The surface this binder covered on NAD(P)H-quinone oxidoreductase subunit J from Nostoc punctiforme was made mostly of helices and loops, with a mix of aromatic, aliphatic and polar side chains. The binder was a 73-residue minibinder with three helices.

Target sequence: MAEEESKPVPAEKEESLVQAGKVSQWLTENGFDHEFLAPDKNGVEIIKVSADFLLPTATALYAYGFNYLQCQGGIDLGPGQELVSMYHLIKVGDNSDRPEEVRVKVFLPRENPVVPSVYWIWKTADWQERESYDMFGIIYEGHPNLKRLLMPEDWVGWPLRKDYISPDFYELQDAY

Starting binder: GLDIDLSGVEEKSPEELRELYDRIIYVFEYEGPDPSEEEMRAVLKAMFVYAKNVKAESELKKESIQRAIELLN

The two are predicted to dock like this:
């Protein structure tokens, strides 16, 4: 019997089963459609919500105590891939050293990236949604003033998309 | 406060809800007074009633919206 003792140390498949976190369980118990994803590297719970269900679900999270939108931002998953509108929520007013956190992700088609504004839940979304619109072209329906923030109003293109090419770069490429 | 009547939202017709929504956006666009938390909840409730009665295409979505309305109460 020949034995093969030496295997490359297999990368352990990171096979810890992803299980619904506390927030996902609460949303399920209360009837709010979502998917749970693997937590981030720091253990922050991540849920995926469709654009159609974002406002009811975000309202539920506010009622559950997530009274502070710490960050909203856009993510580009790569050329030809979806865009993501991301929301990082925390519960503020607890004397805990580690306030509860959850991250919400809404995956959007690249060609028609439309999602409802959460401004009416958290006022701090105002400028962050404008920035995401300005940089990625994500449309936040119902935002009271969705205009470019950093780029001129007549700017063409979305500078933080991974397939964006600066006009100056094209001029350098025209040599020869 | 907003210069808008936000009472009775659940009893409004789709046309009345659309007019209310358009007026709310106009007020915010022209930098009226900042809304109170109570006013923001009323705006959300109006948006949800409109979405449920006019835009929602599935019973699951209507149920989620209705649950959100109840949480705002």
């Amino acid at each position: 019997m020949a034995e093969e003792e030496s295997k490359p140390v297999p990368a352990e498949k990171e096979e810890s089963l992803v299980q619904a976190g506390k927030v996902s369980q609460w949303l399920t118990e209360n009837g709010f459609d979502h998917e749970f994803l693997a937590p981030d590297k720091n253990g922050v719970e991540i849920i995926k919500v469709s654009a159609d269900f974002l406002l009811p679900t975000a309202t539920a999270l506010y009622a559950y105590g997530f009274n502070y939108l710490q960050c909203q931002g856009g993510i580009d998953l790569g050329p030809g891939q979806e865009l993501v509108s991301m929301y990082h929520l925390i519960k503020v007013g607890d004397n805990s050293d580690r306030p509860e956190e959850v991250r919400v992700k809404v995956f959007l088609p690249r060609e028609n990236p439309v999602v409802p504004s959460v401004y009416w839940i958290w006022k701090t979304a105002d400028w962050q949604e404008r920035e995401s619109y300005d940089m990625f072209g994500i449309i936040y329906e119902g935002h009271p003033n969705l205009k470019r923030l950093l780029m001129p109003e007549d700017w063409v293109g979305w500078p933080l998309r991974k397939d964006y090419i600066s006009p100056d770069f094209y001029e350098l490429q025209d040599a020869y | 406060g907003l210069d808008i009547d936000l009472s009775g939202v659940e009893e409004k017709s789709p046309e009345e809800l659309r007019e209310l929504y358009d007026r709310i956006i106009y007020v915010f666009e022209y930098e009226g007074p900042d809304p109170s938390e109570e006013e923001m909840r009323a705006v959300l409730k109006a948006m949800f009633v409109y979405a449920k009665n006019v835009k929602a295409e599935s019973e699951l979505k209507k149920e989620s919206i209705q649950r959100a309305i109840e949480l705002l109460n």

Nobody measured binding here, and both the structures and the outcomes are computed predictions. Each variant was built on the best design so far, which I'll call the reference, and compared with it. Mutations always refer to the binder.

## Variant 1

So here's the deal with F28L+P35I+M40L: it was predicted to bind worse than the start. Binder F28 in helix 1 had rested against target Y119 and W120, binder M40 in helix 2 had met the same tryptophan, and binder loop residue P35 had grazed target K123. The leucines may have fitted around W120 less well, but the variant couldn't be placed reliably, so there were no new contacts to check.

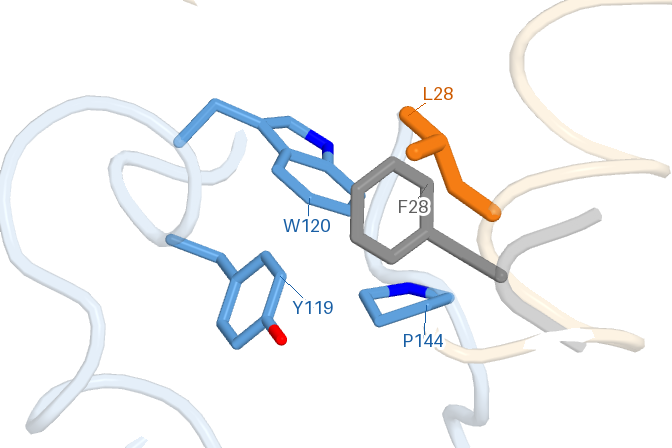
F28L, with the old side chain in gray, the new one in orange, and target Y119, W120 and P144 in blue. Throughout, dashed lines are the polar contacts of just the one model drawn; some don't hold up in repeat predictions, and the text doesn't count them.

## Variant 2

The binder was changed by D34W+L60V+A68P, and what followed was weaker predicted binding. Binder D34 had sat in a loop just within reach of target K123. In binder helix 3, L60 had contacted target F53, and A68 had nestled against target P56 and T59. No dependable pose emerged. Proline inside a helix disrupts backbone hydrogen bonding, so A68P was a reasonable suspect, though it wasn't tested alone.

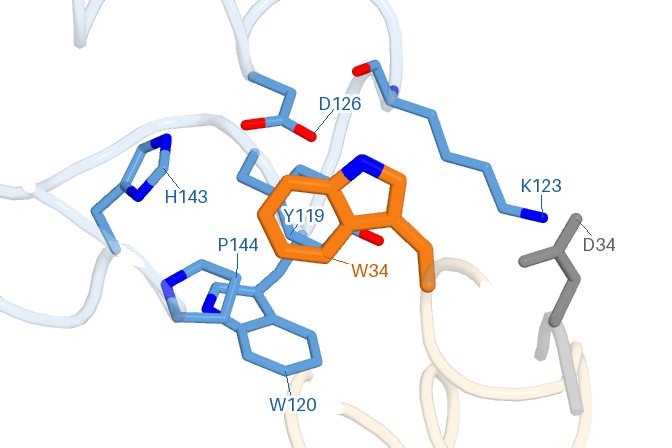
D34W, overlaid on the earlier design's pose, near target Y119, W120, K123 and D126.

## Variant 3

The modelled interface after F48Y+L60K+K61Q was plausibly more stable. Binder F48 in helix 2 had lain against target L55, P56 and T59. Tyrosine stayed against L55 and T59 and hydrogen-bonded to both, reaching L55 through its backbone. Binder K60 kept the contact with target F53 and added a salt bridge to target D33, as lysine's long stem and charged tip allow. Binder Q61 replaced a salt bridge to target D52 with a hydrogen bond to its backbone.

Elsewhere, binder E29 and K55 gained salt bridges to target K147 and E141, respectively, while hydrogen bonds to target Y62 and N30 disappeared. No single mutation could take the credit, and all three went into the new reference.

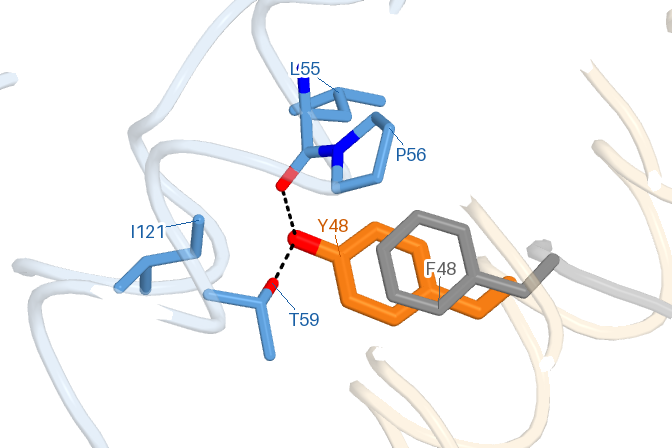
F48Y among target L55, P56, T59 and I121.

## Variant 4

With Y21Q+F28I+V43I, the binder was expected to grip the target worse. Binder F28 had spanned target Y119, W120 and P144, binder V43 had touched W120, and binder Y21 had only brushed target G142. The variant's position was too uncertain to interpret. Isoleucine may have been a poor substitute for a broad aromatic ring, but the other mutations could have contributed.

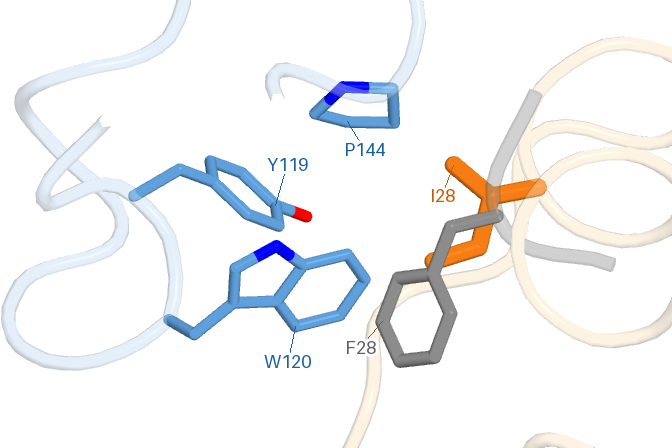
F28I beside target Y119, W120 and P144.

## Variant 5

Against the target, I24R+Y48L+L71M was predicted to perform far better than the reference. Binder M71 in helix 3 kept leucine's contacts with target F32, A60 and A63 and also reached target W26 and N30. Binder L48 gave up tyrosine's hydrogen bonds and settled against target L55 and P56. Binder R24 found no consistent partner, whereas isoleucine had leaned on target W120.

The pose shifted too, bringing binder L44 and M47 onto target L55 and taking binder I25 off target W120 and P144. A better nonpolar fit at binder position 48 or 71 may have explained the gain. All three mutations were carried forward.

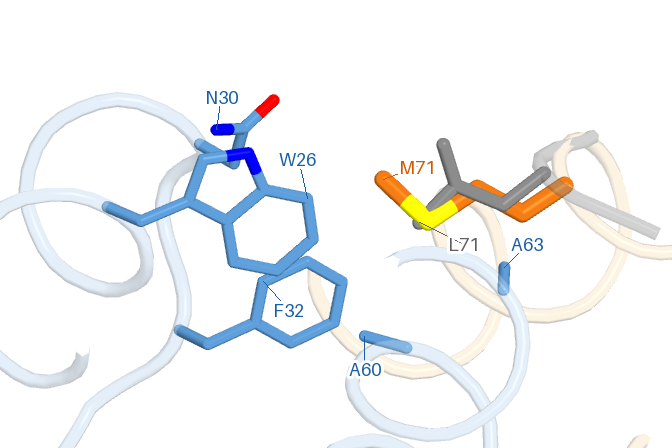
L71M with target W26, N30, F32, A60 and A63.

## Variant 6

The story with D34E+M40K+V43I was that it bound worse in the prediction. Binder E34 gained a salt bridge to target K123, and binder I43 still met target W120. However, binder M40 had fitted against both of those residues, and lysine hardly reached either. A positive charge beside target K123, along with the lost packing, may have outweighed the new bridge.

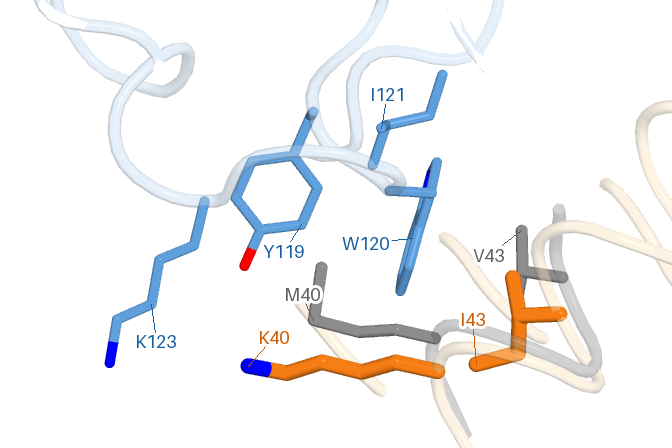
M40K and V43I near target Y119, W120, I121 and K123.

## Variant 7

The binder was changed by R24I alone, and a large enhancement in predicted binding followed. The restored isoleucine sat against target W120, where arginine had made no lasting contact. More of helix 1 re-engaged: binder I25 met target P144, binder F28 met target Y119, and binder E29 paired with target K147. Binder L44 and M47 left target L55, and binder P35 left W120.

A compact hydrophobic side chain apparently suited the tryptophan and helped seat the helix, which suggested that variant 5 had succeeded despite its arginine. This became the reference.

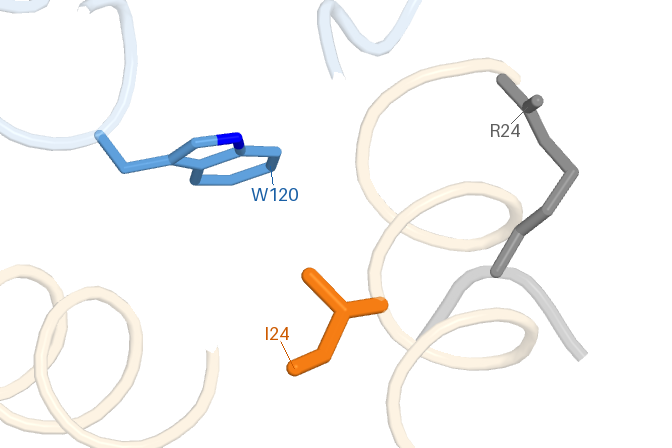
R24I beside target W120, with the old binder overlaid on the new pose.

## Variant 8

After E29Q+A51Y+S64T, the computed interface was plausibly as stable as before. Binder Q29 lost the salt bridge to target K147. Binder Y51, replacing an alanine that had scarcely reached target L55, contacted target L55 and P116 and hydrogen-bonded to target E141. Binder T64 kept serine's contacts with target F53 and P56 and added F32. Gains and losses may have cancelled, and the reference stayed.

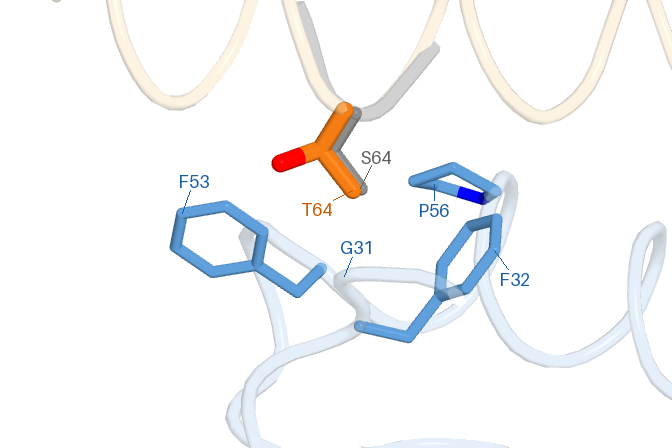
S64T among target G31, F32, F53 and P56.

## Variant 9

With M40E+M47D+R67F, the binder's predicted grip was far worse. Binder E40 kept its neighbours and gained a salt bridge to target K123, but binder D47 only skimmed target W120, which methionine had pressed against. Binder F67 lay against target N30 and F32 without arginine's hydrogen bond to the target G31 backbone. Binder L44 also lost W120. One likely cost was putting aspartate, which prefers water, beside a nonpolar patch.

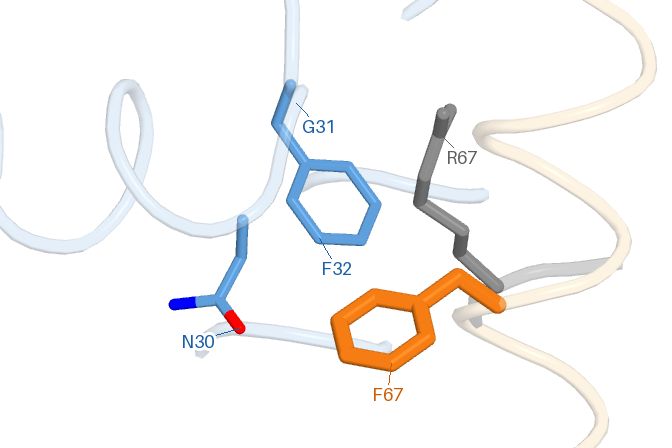
R67F next to target N30, G31 and F32.

## Variant 10

L48F performed far worse than the reference in the prediction. Leucine had contacted target L55, and phenylalanine reached target L55, P56 and T59. Meanwhile, in helix 3, binder I65 lost target P56 and binder L72 lost target Y62. The bulkier ring may have disturbed how that neighbouring helix sat. Because this mutation came alone, it showed that touching more of the target needn't improve a design.

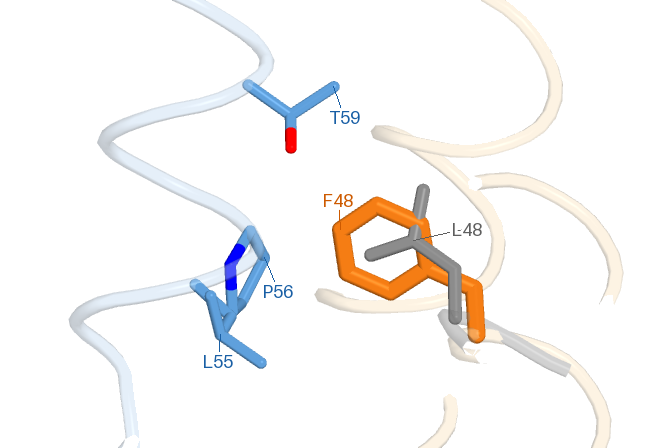
L48F against target L55, P56 and T59.

## Variant 11

Here's how L44H+Q61N+R67T went: it was predicted to bind far worse. Binder L44 had covered target W120 and I121, binder Q61 had lain along target D52 and F53, and binder R67 had hydrogen-bonded to the target G31 backbone. No trustworthy arrangement came out. A polar ring at a hydrophobic contact and shorter side chains on helix 3 could each have hurt.

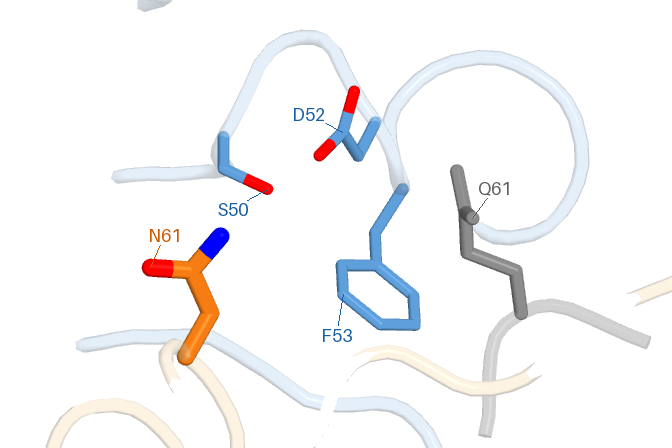
Q61N, overlaid on the earlier design's pose, near target S50, D52 and F53.

## Variant 12

Changing the binder by E29T+K55Y+M71H brought a large impairment in modelled binding. The binder adopted a different pose, with its H71 against target G31, away from methionine's site among target W26, N30, F32 and A60. Binder T29 exchanged the salt bridge to target K147 for a hydrogen bond to target Y62. Binder K55 had just reached target E141, whereas tyrosine met target L55 and W120 and hydrogen-bonded to the target S117 backbone. These new contacts probably reflected the displacement.

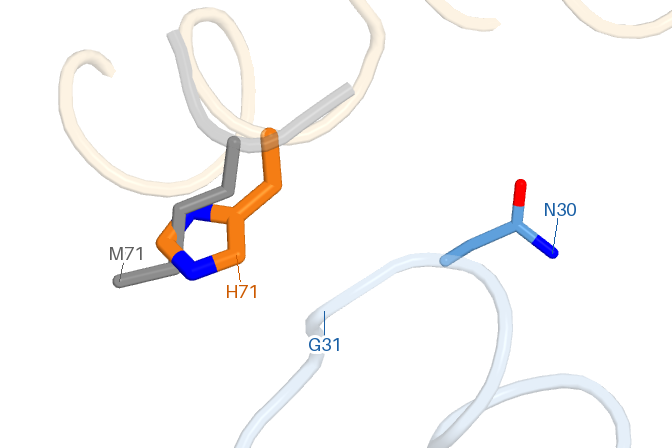
M71H near target N30 and G31, with the old binder overlaid on the new pose.

## Variant 13

The predicted interface after R41W+L48E+R67V was plausibly far less stable. Binder R41 and R67 had donated hydrogen bonds to target Y62 and the target G31 backbone, respectively, and binder L48 had rested on target L55. The variant had no convincing placement. Burying glutamate against leucine would be costly, but that couldn't be separated from losing the arginines.

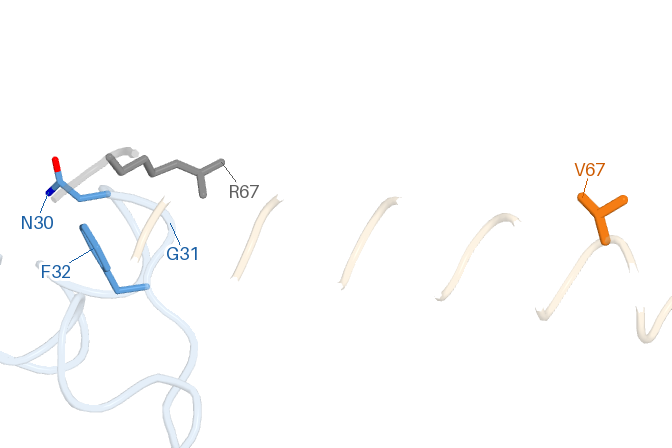
R67V, overlaid on the earlier design's pose, beside target N30, G31 and F32.

## Variant 14

With M47R+L48E+R67M, the binder was computed to hold the target far less well. Binder M47 and L48 had presented a nonpolar face to target W120 and L55, and both became charged. Methionine at binder position 67 also couldn't supply arginine's hydrogen bond. That chemistry offered a likely explanation, although the docking was too uncertain to confirm it.

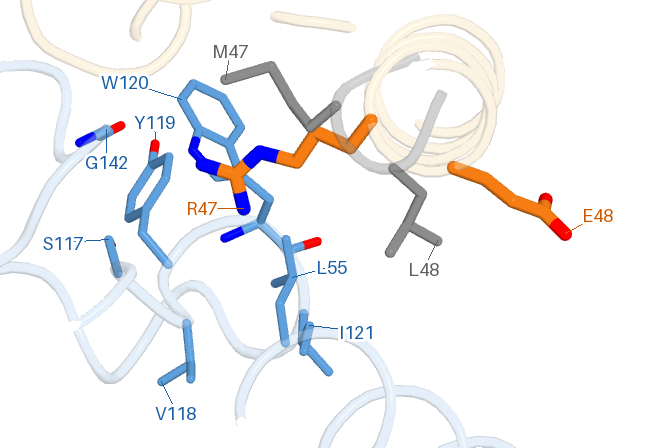
M47R and L48E, overlaid on the earlier design's pose, near target L55, Y119, W120 and I121.

## Variant 15

Against the target, M71N was expected to perform far worse than the reference. Methionine's contacts with target W26, N30, F32 and A60 disappeared. In a changed pose, asparagine touched target G31 and hydrogen-bonded to its backbone. A short polar side chain seemingly couldn't fill this largely hydrophobic site, which also fitted the behaviour of histidine in variant 12.

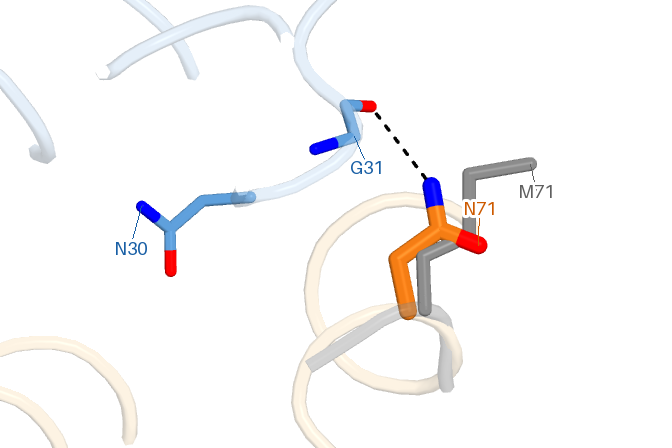
M71N beside target N30 and G31, with the old binder overlaid on the new pose.

## Variant 16

The deal with E29D+L48D+K55N was far weaker predicted binding. Binder E29 had paired with target K147, binder L48 had met target L55, and binder K55 had made only glancing contact with target E141. Where the variant sat remained unresolved. Aspartate might have been too short for the salt bridge, and an acid at binder position 48 was again a suspect, as in variants 13 and 14.

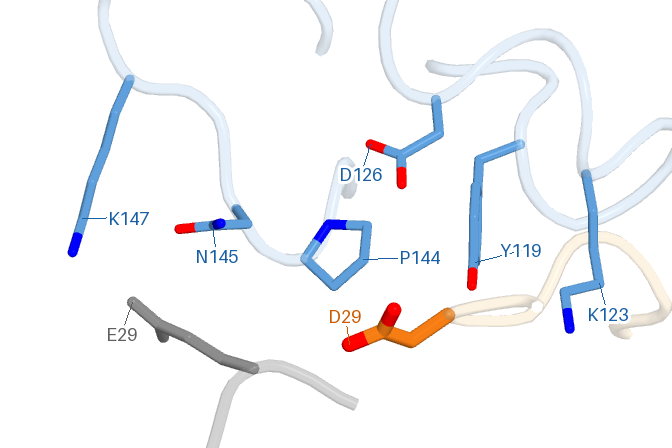
E29D, overlaid on the earlier design's pose, near target P144, N145 and K147.

## Variant 17

The binder was changed by R41K+E57K+M71L, with about no net effect on predicted binding. Binder K41 lost arginine's hydrogen bond to target Y62, and binder loop position 57 had no regular partner before or after. Binder L71 retained target F32 and A60 while giving up W26 and N30. Leucine therefore looked adequate here, hinting that Y48L had mattered more than L71M in variant 5. The reference was kept.

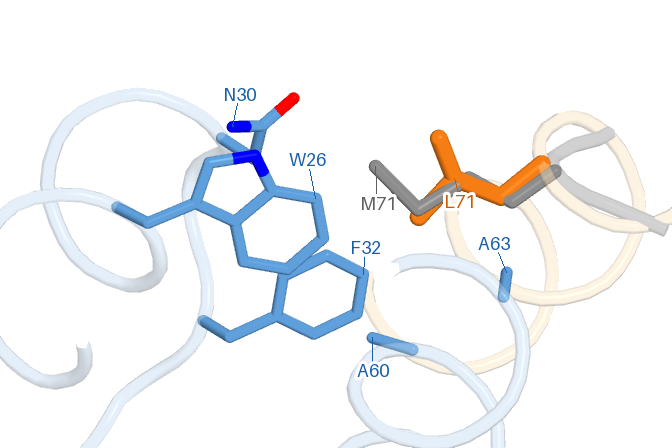
M71L among target W26, N30, F32, A60 and A63.

## Variant 18

After F28L+I65T+M71L, the modelled interface was plausibly far less stable. Binder L28 kept target W120 and P144 but lost Y119, and binder T65 only grazed target P56, where isoleucine had sat firmly. Binder L71 contacted target F32, A60 and A63, while binder I25 lost target P144. Since M71L had been tolerated in variant 17, the losses at binder positions 28 and 65 were the likelier causes.

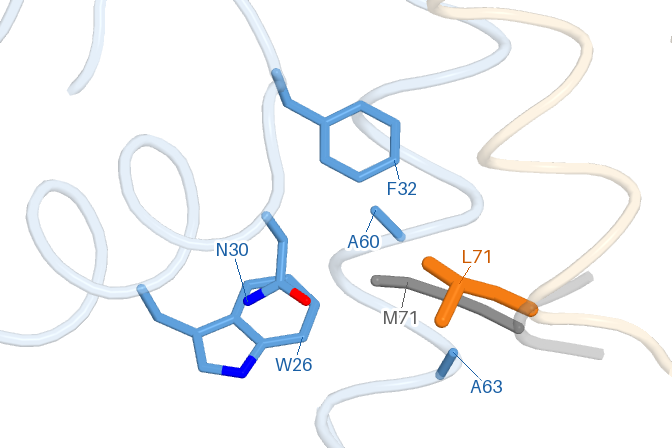
M71L shown with target W26, N30, F32, A60 and A63.

## The best design and what the target wants

Variant 7 was the best overall, with predicted binding far better than the start. It differed from the start by F48L+L60K+K61Q+L71M.

Its sequence: GLDIDLSGVEEKSPEELRELYDRIIYVFEYEGPDPSEEEMRAVLKAMLVYAKNVKAESEKQKESIQRAIEMLN

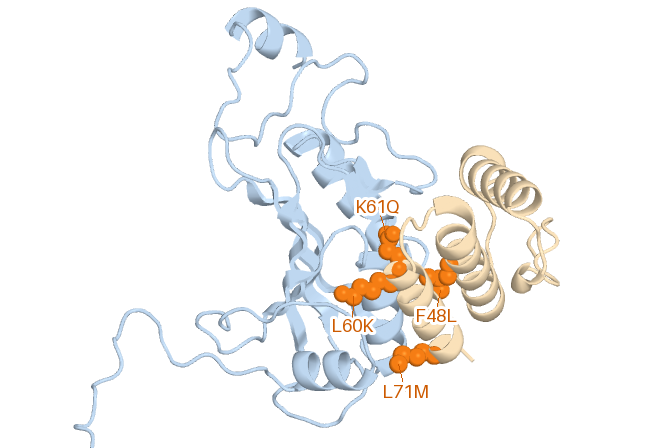
The whole final complex, with the target in pale blue, the binder in pale orange, and side chains that differ from the start as orange spheres.

The predictions favored a hydrophobic collar around target W120, supplied by binder I24, I25, F28, M40, V43, L44 and M47. Isoleucine was strongly preferred to arginine at position 24. Every variant replacing binder F28, M40, L44 or M47 fared worse, although those mutations always came with others.

Two more binder positions stood out in single mutations. Position 48, facing target L55, favored leucine over the larger phenylalanine. Position 71, facing target F32 and A60, favored methionine over asparagine, with leucine apparently acceptable in combination. Binder S64, I65, A68 and L72 completed the helix 3 surface around target P56 and T59.

Around these contacts, the favored design paired binder E29 with target K147, binder K60 with target D33, and binder R67 with the target G31 backbone. None was tested alone, and the K147 bridge was lost in one variant without a net penalty.

The predictions argued against charges in the collar or at binder position 48, polar side chains at position 71, and probably proline within helix 3. They favored preserving the hydrophobic fit first, since new salt bridges and hydrogen bonds repeatedly failed to make up for losing it.